# Reading a minibinder's interface, swap by swap

Our target is a bacterial DUF5615 domain-containing protein.

Target sequence: MKLLLEMNLSPEWGPVLATVGWQAIHWSTVGKATAADTEIMAWAKASGYIVFTNDLDFGALLHATGAHAPSVIQIRGEDIRTASAGMVVISALQAALQDLAAGALVTIDPRKMRISMLPLRPTSL

Starting binder: QSPLERAFLRILRRFVMKIARAIAAWRARRAAGEVPPGEPDPAEPEPEMSPEEKEIAARYLRQ

This is the structural model for those sequences.
Amino acid sequence: MKLLLEMNLSPEWGPVLATVGWQAIHWSTVGKATAADTEIMAWAKASGYIVFTNDLDFGALLHATGAHAPSVIQIRGEDIRTASAGMVVISALQAALQDLAAGALVTIDPRKMRISMLPLRPTSL
Amino acid sequence: QSPLERAFLRILRRFVMKIARAIAAWRARRAAGEVPPGEPDPAEPEPEMSPEEKEIAARYLRQ
């Protein structure tokens, strides 16, 4: 799986995700630090990346647009440092691997995990 | 394969299996119409790591 770490996440998540065979790049290697969330989402979709974020705005964009991609992983909580949250996050992502490949919003917080398959709202047919 | 890596992978496997079972149980309840779509069971406890398990995970992830 290919993961895109958006600007608000520490690059230290890259090596942590590599322990489970996930390729991760940080947005700072791709585009401008000031890029809009919509630009990041469009690039991730076109490039086959899953967006990894601690920001609720990416999930809101999936809901507003009804998009089928990219998949988004949101981590929430008071302590999102890798030494504290790494085992929980890795475990959740491995358990949700097939859903993330199919198109999903996965939200991880200290006491629960949520998987919402894309699109987040019904397709207009 | 180091002893630290083996210990880390044992802990990881336990947590992955627990989460996967919770996801499967929640999906079965949702398919039966027993829960709102897209919501995990909020009452499910997160597995707690012992202090030793936390140290193992922290040591391995710092590599």

Every structure and binding outcome here is a prediction, with no laboratory measurement behind it.

## The helices and the loop between them

We begin with R27V/L61N. In the binder's first helix, R27 forms a salt bridge with target D99; in its second, L61 rests against target V16 and G86. The variant ranks far worse, so the start remains our incumbent. No reliable pose emerges. Losing the charge pair or making a greasy contact polar could each be responsible.

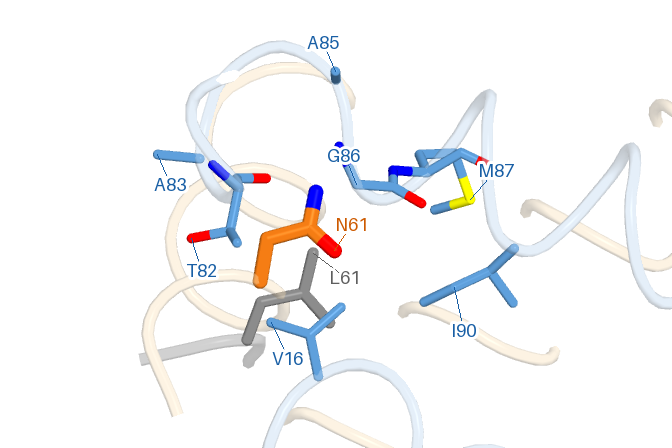
L61N is overlaid on the earlier pose near target V16 and G86, with the old side chain gray, the new orange and target residues blue. Here and below, any dashes link polar atoms that lie close in one sampled model; the text follows the consensus of the predictions, so the two can differ.

Next comes L12M/E39I. L12, in the first helix, nestles among target M87, I90 and S91, while loop residue E39 has no lasting partner. Computed binding drops sharply, and we keep neither swap. The binder cannot be placed with confidence, so contacts offer no explanation.

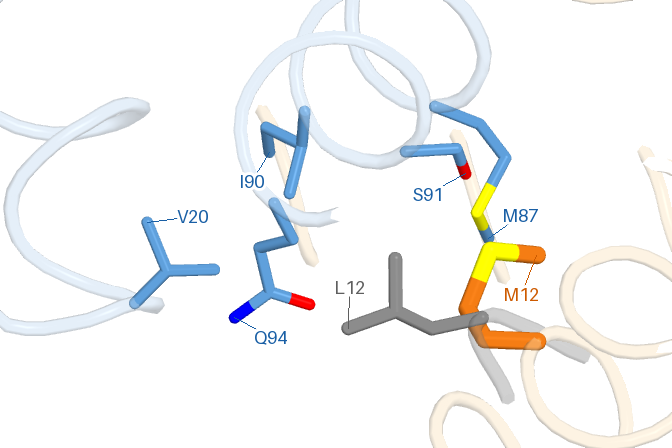
L12M is overlaid on the earlier pose beside target M87, I90 and S91.

Now take P47L, at a loop proline with no stable hold on the target. This ranks far better and becomes the incumbent. L47 meets target V88 and makes a backbone hydrogen bond with target R111, while the second helix gains contact with target A83. Leucine probably helps by supplying both a larger nonpolar side chain and a less constrained backbone.

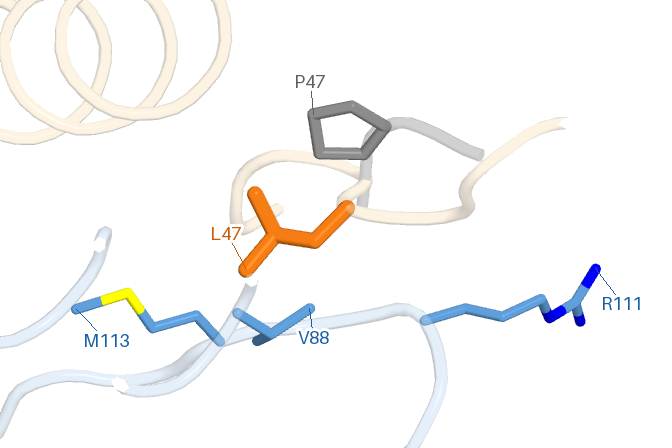
P47L appears with target V88, R111 and M113, the old binder overlaid on the new pose.

L61M changes a second-helix leucine that now touches target A83 and G86. The ranking hardly moves, and leucine stays. Methionine also reaches target V16, T82 and I90, so touching more surface does not automatically help.

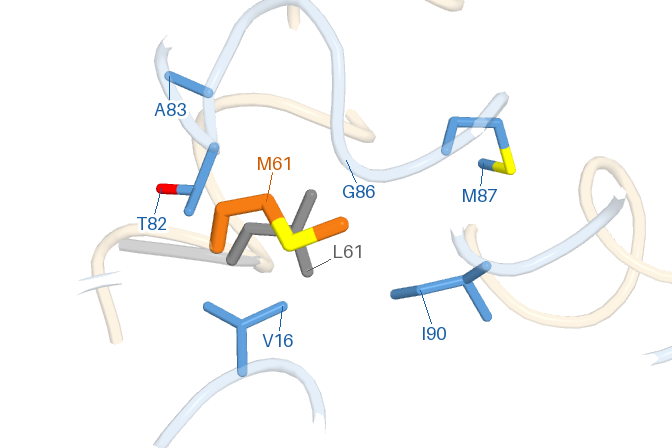
L61M is shown among target V16, T82, A83, G86 and I90.

Back in the first helix, we try F15N/A20Q. F15 leans on target M87, and A20 grazes target A95. The pair is predicted to boost binding, and we carry it forward. N15 hydrogen-bonds to target S91, and Q20 settles against A95. An amide suits a serine hydroxyl, but either swap could account for the gain.

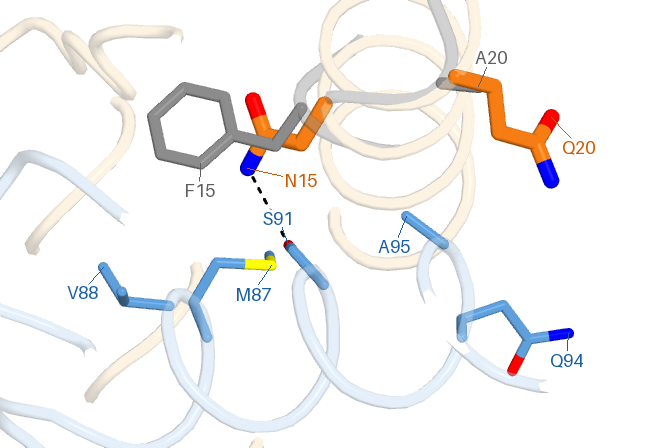
F15N/A20Q is shown with target M87, S91 and A95.

What about A57L, where the second helix meets target M87? It ranks far lower, so alanine stays. Leucine still touches M87, but binder L61 loses target G86. The extra bulk may wedge this helix away.

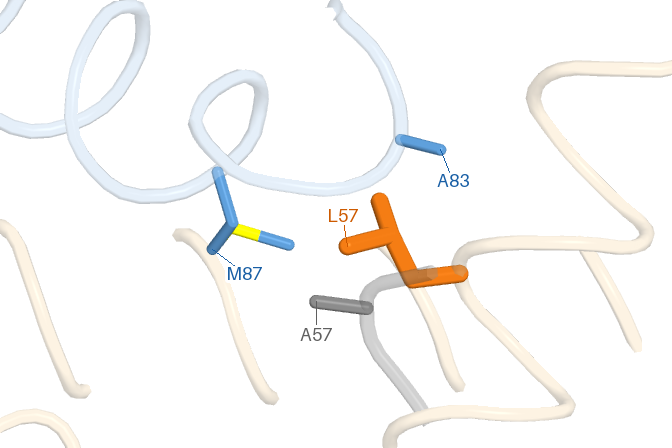
A57L sits beside target A83 and M87.

## The loop along the target's strand, and the M87 patch

This step is P42A/R62S. Loop residue P42 has no steady partner, and R62, in the second helix, just brushes target A83. Computed binding rises steeply, giving us a new incumbent. A42 lies against target R114 and S116, and its neighbor A43 gains a backbone hydrogen bond with target I115. Binder I23 and W26 also reach target A96 and M117, respectively. S62 still only brushes A83. Removing proline plausibly lets the loop align with the strand, although the swaps are not tested separately.

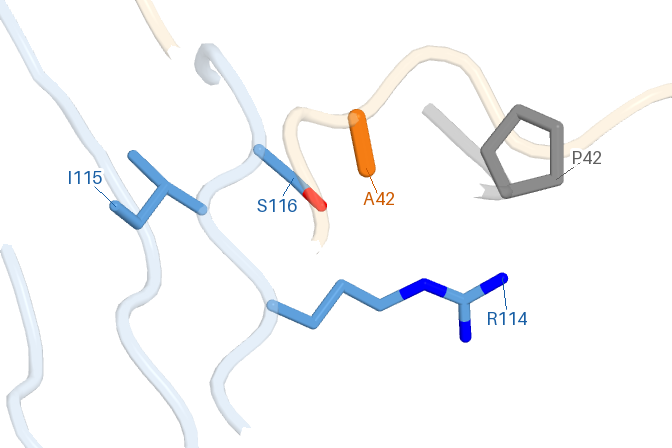
P42A appears with target R114, I115 and S116, the old binder overlaid on the new pose.

P45V replaces another loop proline, one that touches target M113 and I115 and hydrogen-bonds to the M113 backbone. Predicted binding is essentially unchanged, and the incumbent stands. Valine keeps the bond and the M113 contact, while binder A43 takes over touching I115. Apparently proline already fits here.

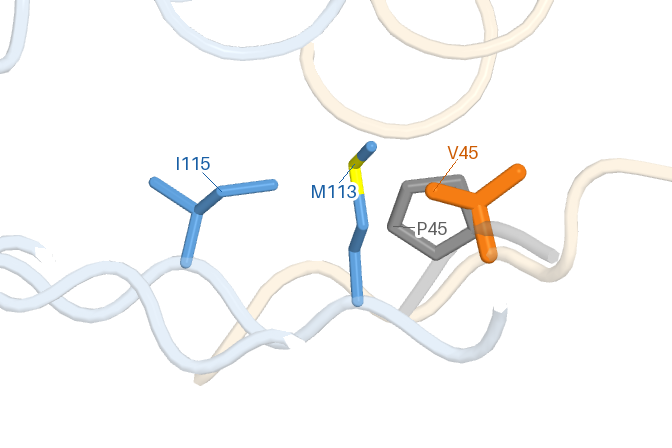
P45V is shown against target M113 and I115.

Consider N15I/M49W. N15 hydrogen-bonds to target S91, and loop residue M49 rests on target M87. This pair ranks worse and is set aside. Both new side chains touch M87, with I15 also against S91 and W49 reaching target V88. However, the hydrogen bond disappears, as does a salt bridge from binder E46 to target R111. The added nonpolar contact may not repay those losses.

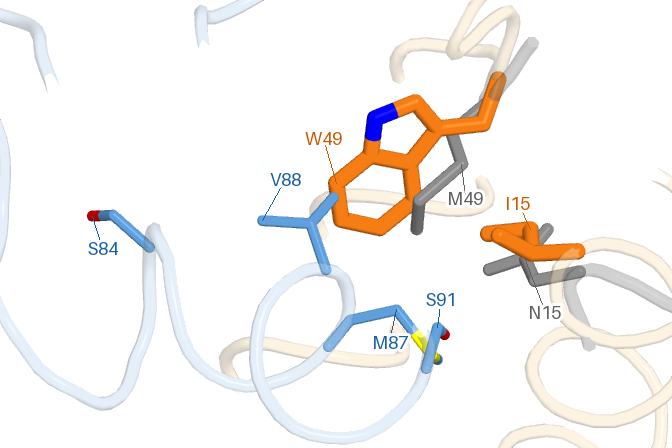
N15I/M49W is shown around target M87, V88 and S91.

With A43L, we change the loop residue whose backbone pairs with target I115. The swap is predicted to destabilize the complex greatly, and we drop it. Leucine's side chain touches I115, but that backbone bond is gone, along with the one from binder P45 to target M113. Accommodating leucine seems to pull the loop out of alignment.

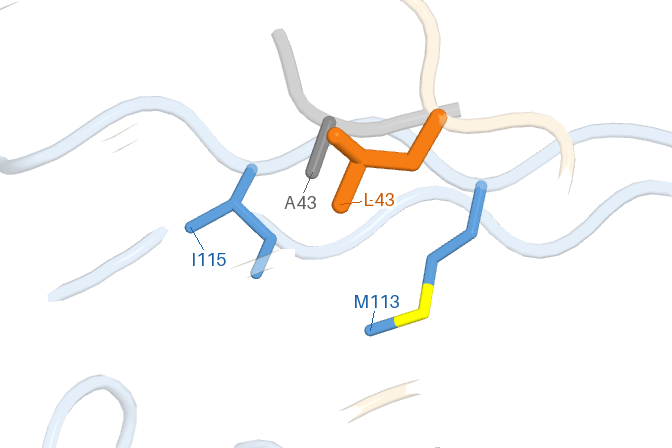
A43L appears with target M113 and I115, the old binder overlaid on the new pose.

Further along the loop is P45M/E46Y. P45 holds target M113 and I115; E46 lies against target R111 and K112, pairing its charge with the arginine. The variant ranks far below the incumbent. With no trustworthy pose, we can only suspect the loss of an acid beside basic residues, or of proline's rigidity.

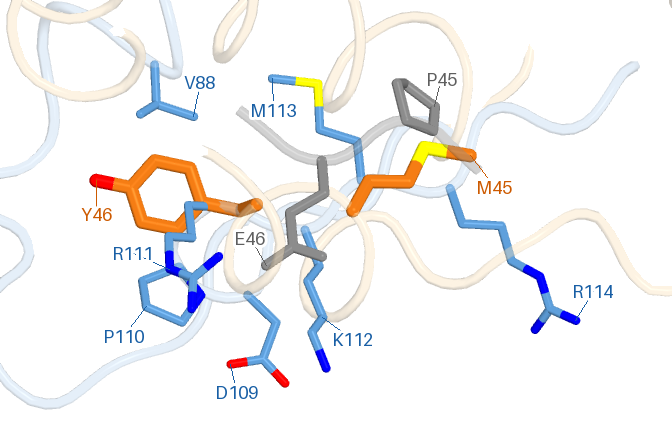
P45M/E46Y is overlaid on the earlier pose near target R111, K112 and M113.

F8I exchanges a first-helix ring that sits on target M87. Computed binding goes down a long way, so F8 stays. Isoleucine still reaches M87, but binder I11 loses it, and binder N15 loses its bond to target S91. The broad ring may seat the helix in a way a shorter, branched side chain cannot.

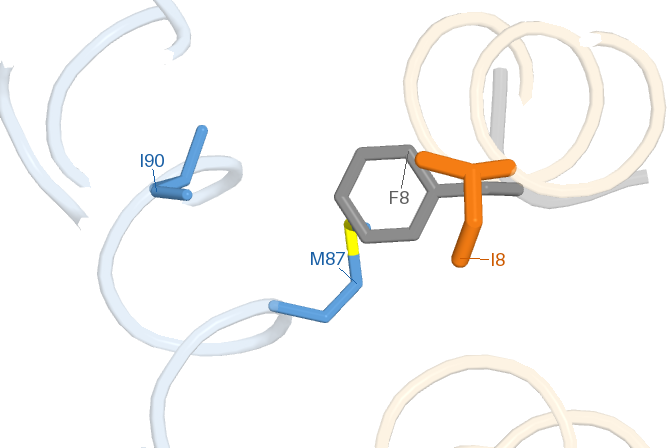
F8I is shown beside target M87 and I90.

Now P40Q, at a loop proline resting against target R114. It ranks about level, and we retain proline. Glutamine only skims R114, suggesting that this contact contributes little.

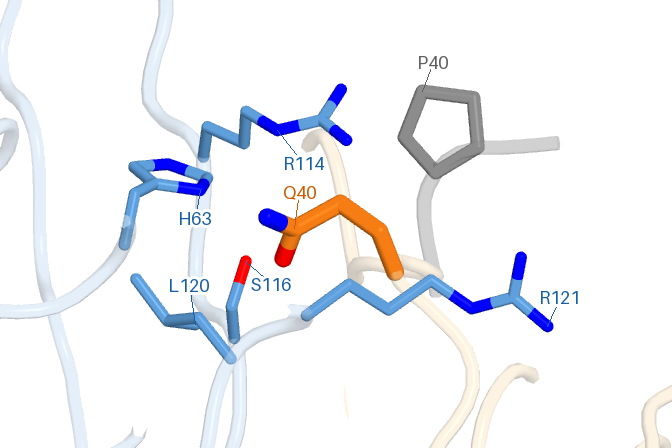
P40Q is shown near target R114 and S116.

A43V/P45V alters the loop residues bonded to the backbones of target I115 and M113. Computed binding holds roughly steady, leaving the incumbent in place. Both bonds survive, although binder P40 loses target R114 and binder E46 loses its salt bridge. Valine favors extended backbones, which may explain why position 43 tolerates it better than leucine.

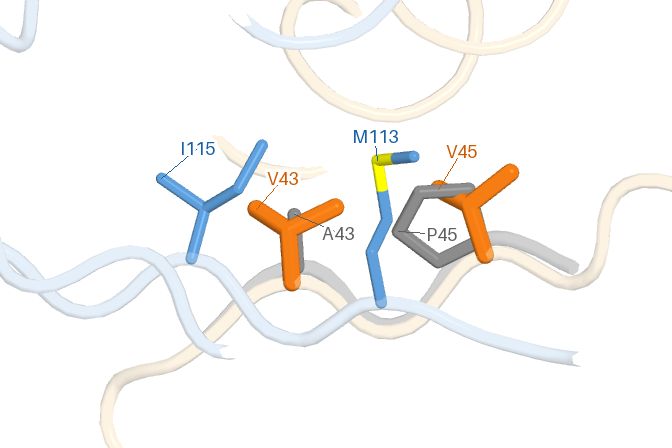
A43V/P45V lies alongside target M113 and I115.

## The helical faces and the loop backbone

In L12S/A57L, each helix takes a swap. L12 contacts target M87, I90, S91 and Q94, and A57 shares M87. The pair is predicted to diminish binding severely and is discarded. Both positions still touch M87, and S12 hydrogen-bonds to Q94, but it leaves I90 and S91, and binder N15 loses its hydrogen bond. Since A57L is costly alone, we cannot tell how much serine matters.

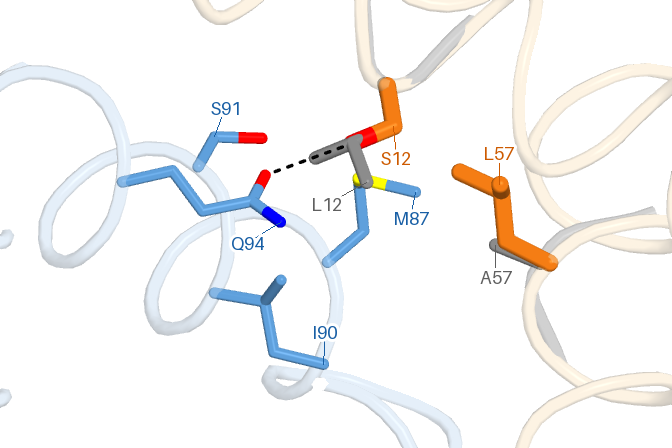
L12S/A57L is shown with target M87, I90, S91 and Q94.

A58R changes a second-helix alanine that touches target A83. The ranking is much the same, so we keep alanine. Arginine preserves the contact. Target R111 gains a hydrogen bond from the backbone of binder L47 but also has the like-charged binder K54 nearby; perhaps these effects cancel.

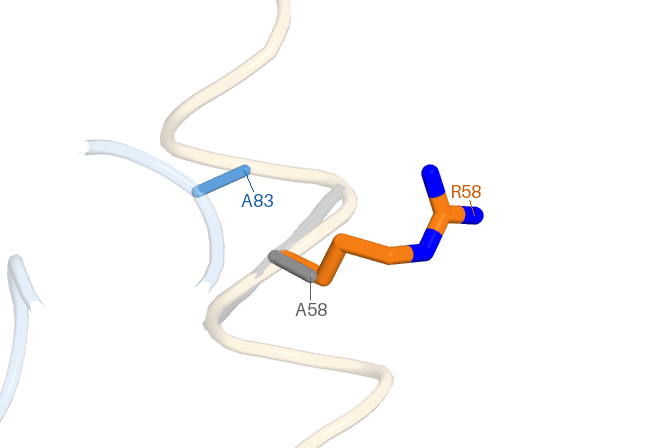
A58R sits next to target A83.

F8L/I23F changes two sites along the first helix: F8 on target M87, and I23 on target A96 and I115. This ranks far lower and is not kept. The binder shifts, taking L8 to target I80 and D109 and F23 to target A95, M113 and I115. Binder I11 and L12 both leave M87. Either change in shape could have unseated the helix.

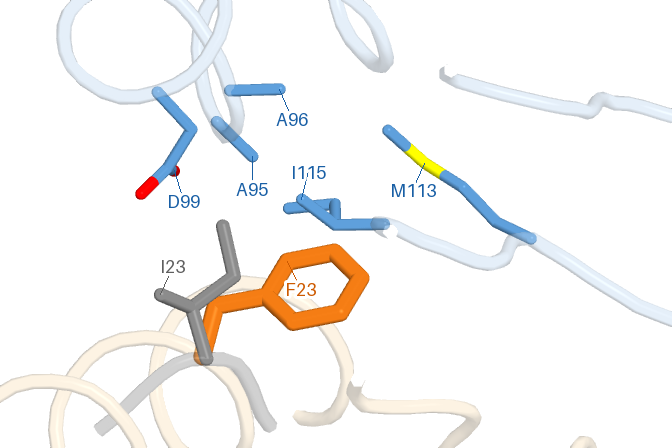
I23F is shown among target A95, A96, M113 and I115.

A43D puts an acid where the loop's backbone bonds to target I115. Computed binding falls heavily, and alanine remains. Aspartate makes no lasting contact, binder A42 lets go of target R114 and S116, and binder I23 loses target A96. A charge is probably unwelcome beside the nonpolar I115, and aspartate is also a poor strand former.

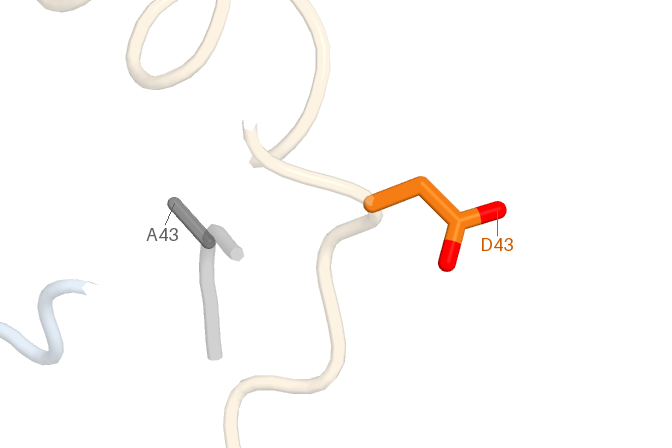
A43D is shown with the old binder overlaid on the new pose and no target residue near enough to draw.

## The whole interface

Our best design carries P47L, F15N/A20Q and P42A/R62S. It ranks far better than the start, and its interface is predicted with confidence.

Final binder: QSPLERAFLRILRRNVMKIQRAIAAWRARRAAGEVPPGEPDAAEPELEMSPEEKEIAARYLSQ

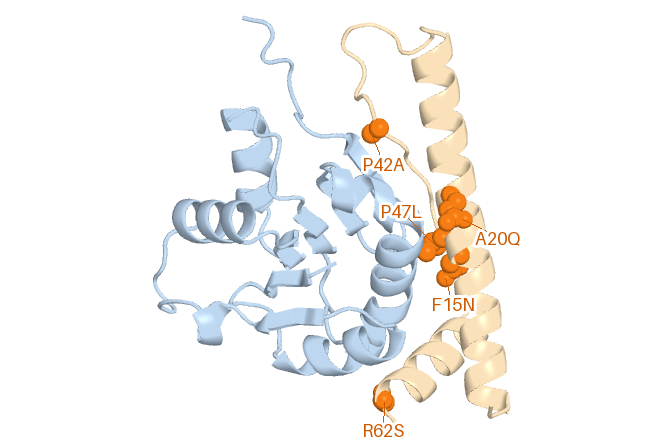
The final complex shows the target in pale blue, the binder in pale orange and side chains changed from the start as orange spheres.

So what does this target want? The predictions favor nonpolar cover around target M87, supplied by binder F8, I11, L12, M49 and A57, with a ring at 8 and a small residue at 57. Further along the first helix, they favor N15 and Q20 as a pair, facing target S91 and A95. The best design also keeps I23 against target I115 and R27 opposite target D99, though neither is tested alone.

The predictions also favor a loop whose backbone bonds to target I115, M113 and R111 through binder positions 43, 45 and 47. That arrangement goes with alanine at 42, alanine or valine at 43, proline or valine at 45, glutamate at 46 and leucine at 47. They argue against leucine or aspartate at 43, proline at 47 and added bulk at 57, and against gaining side-chain contact at the expense of the loop's backbone hydrogen bonds.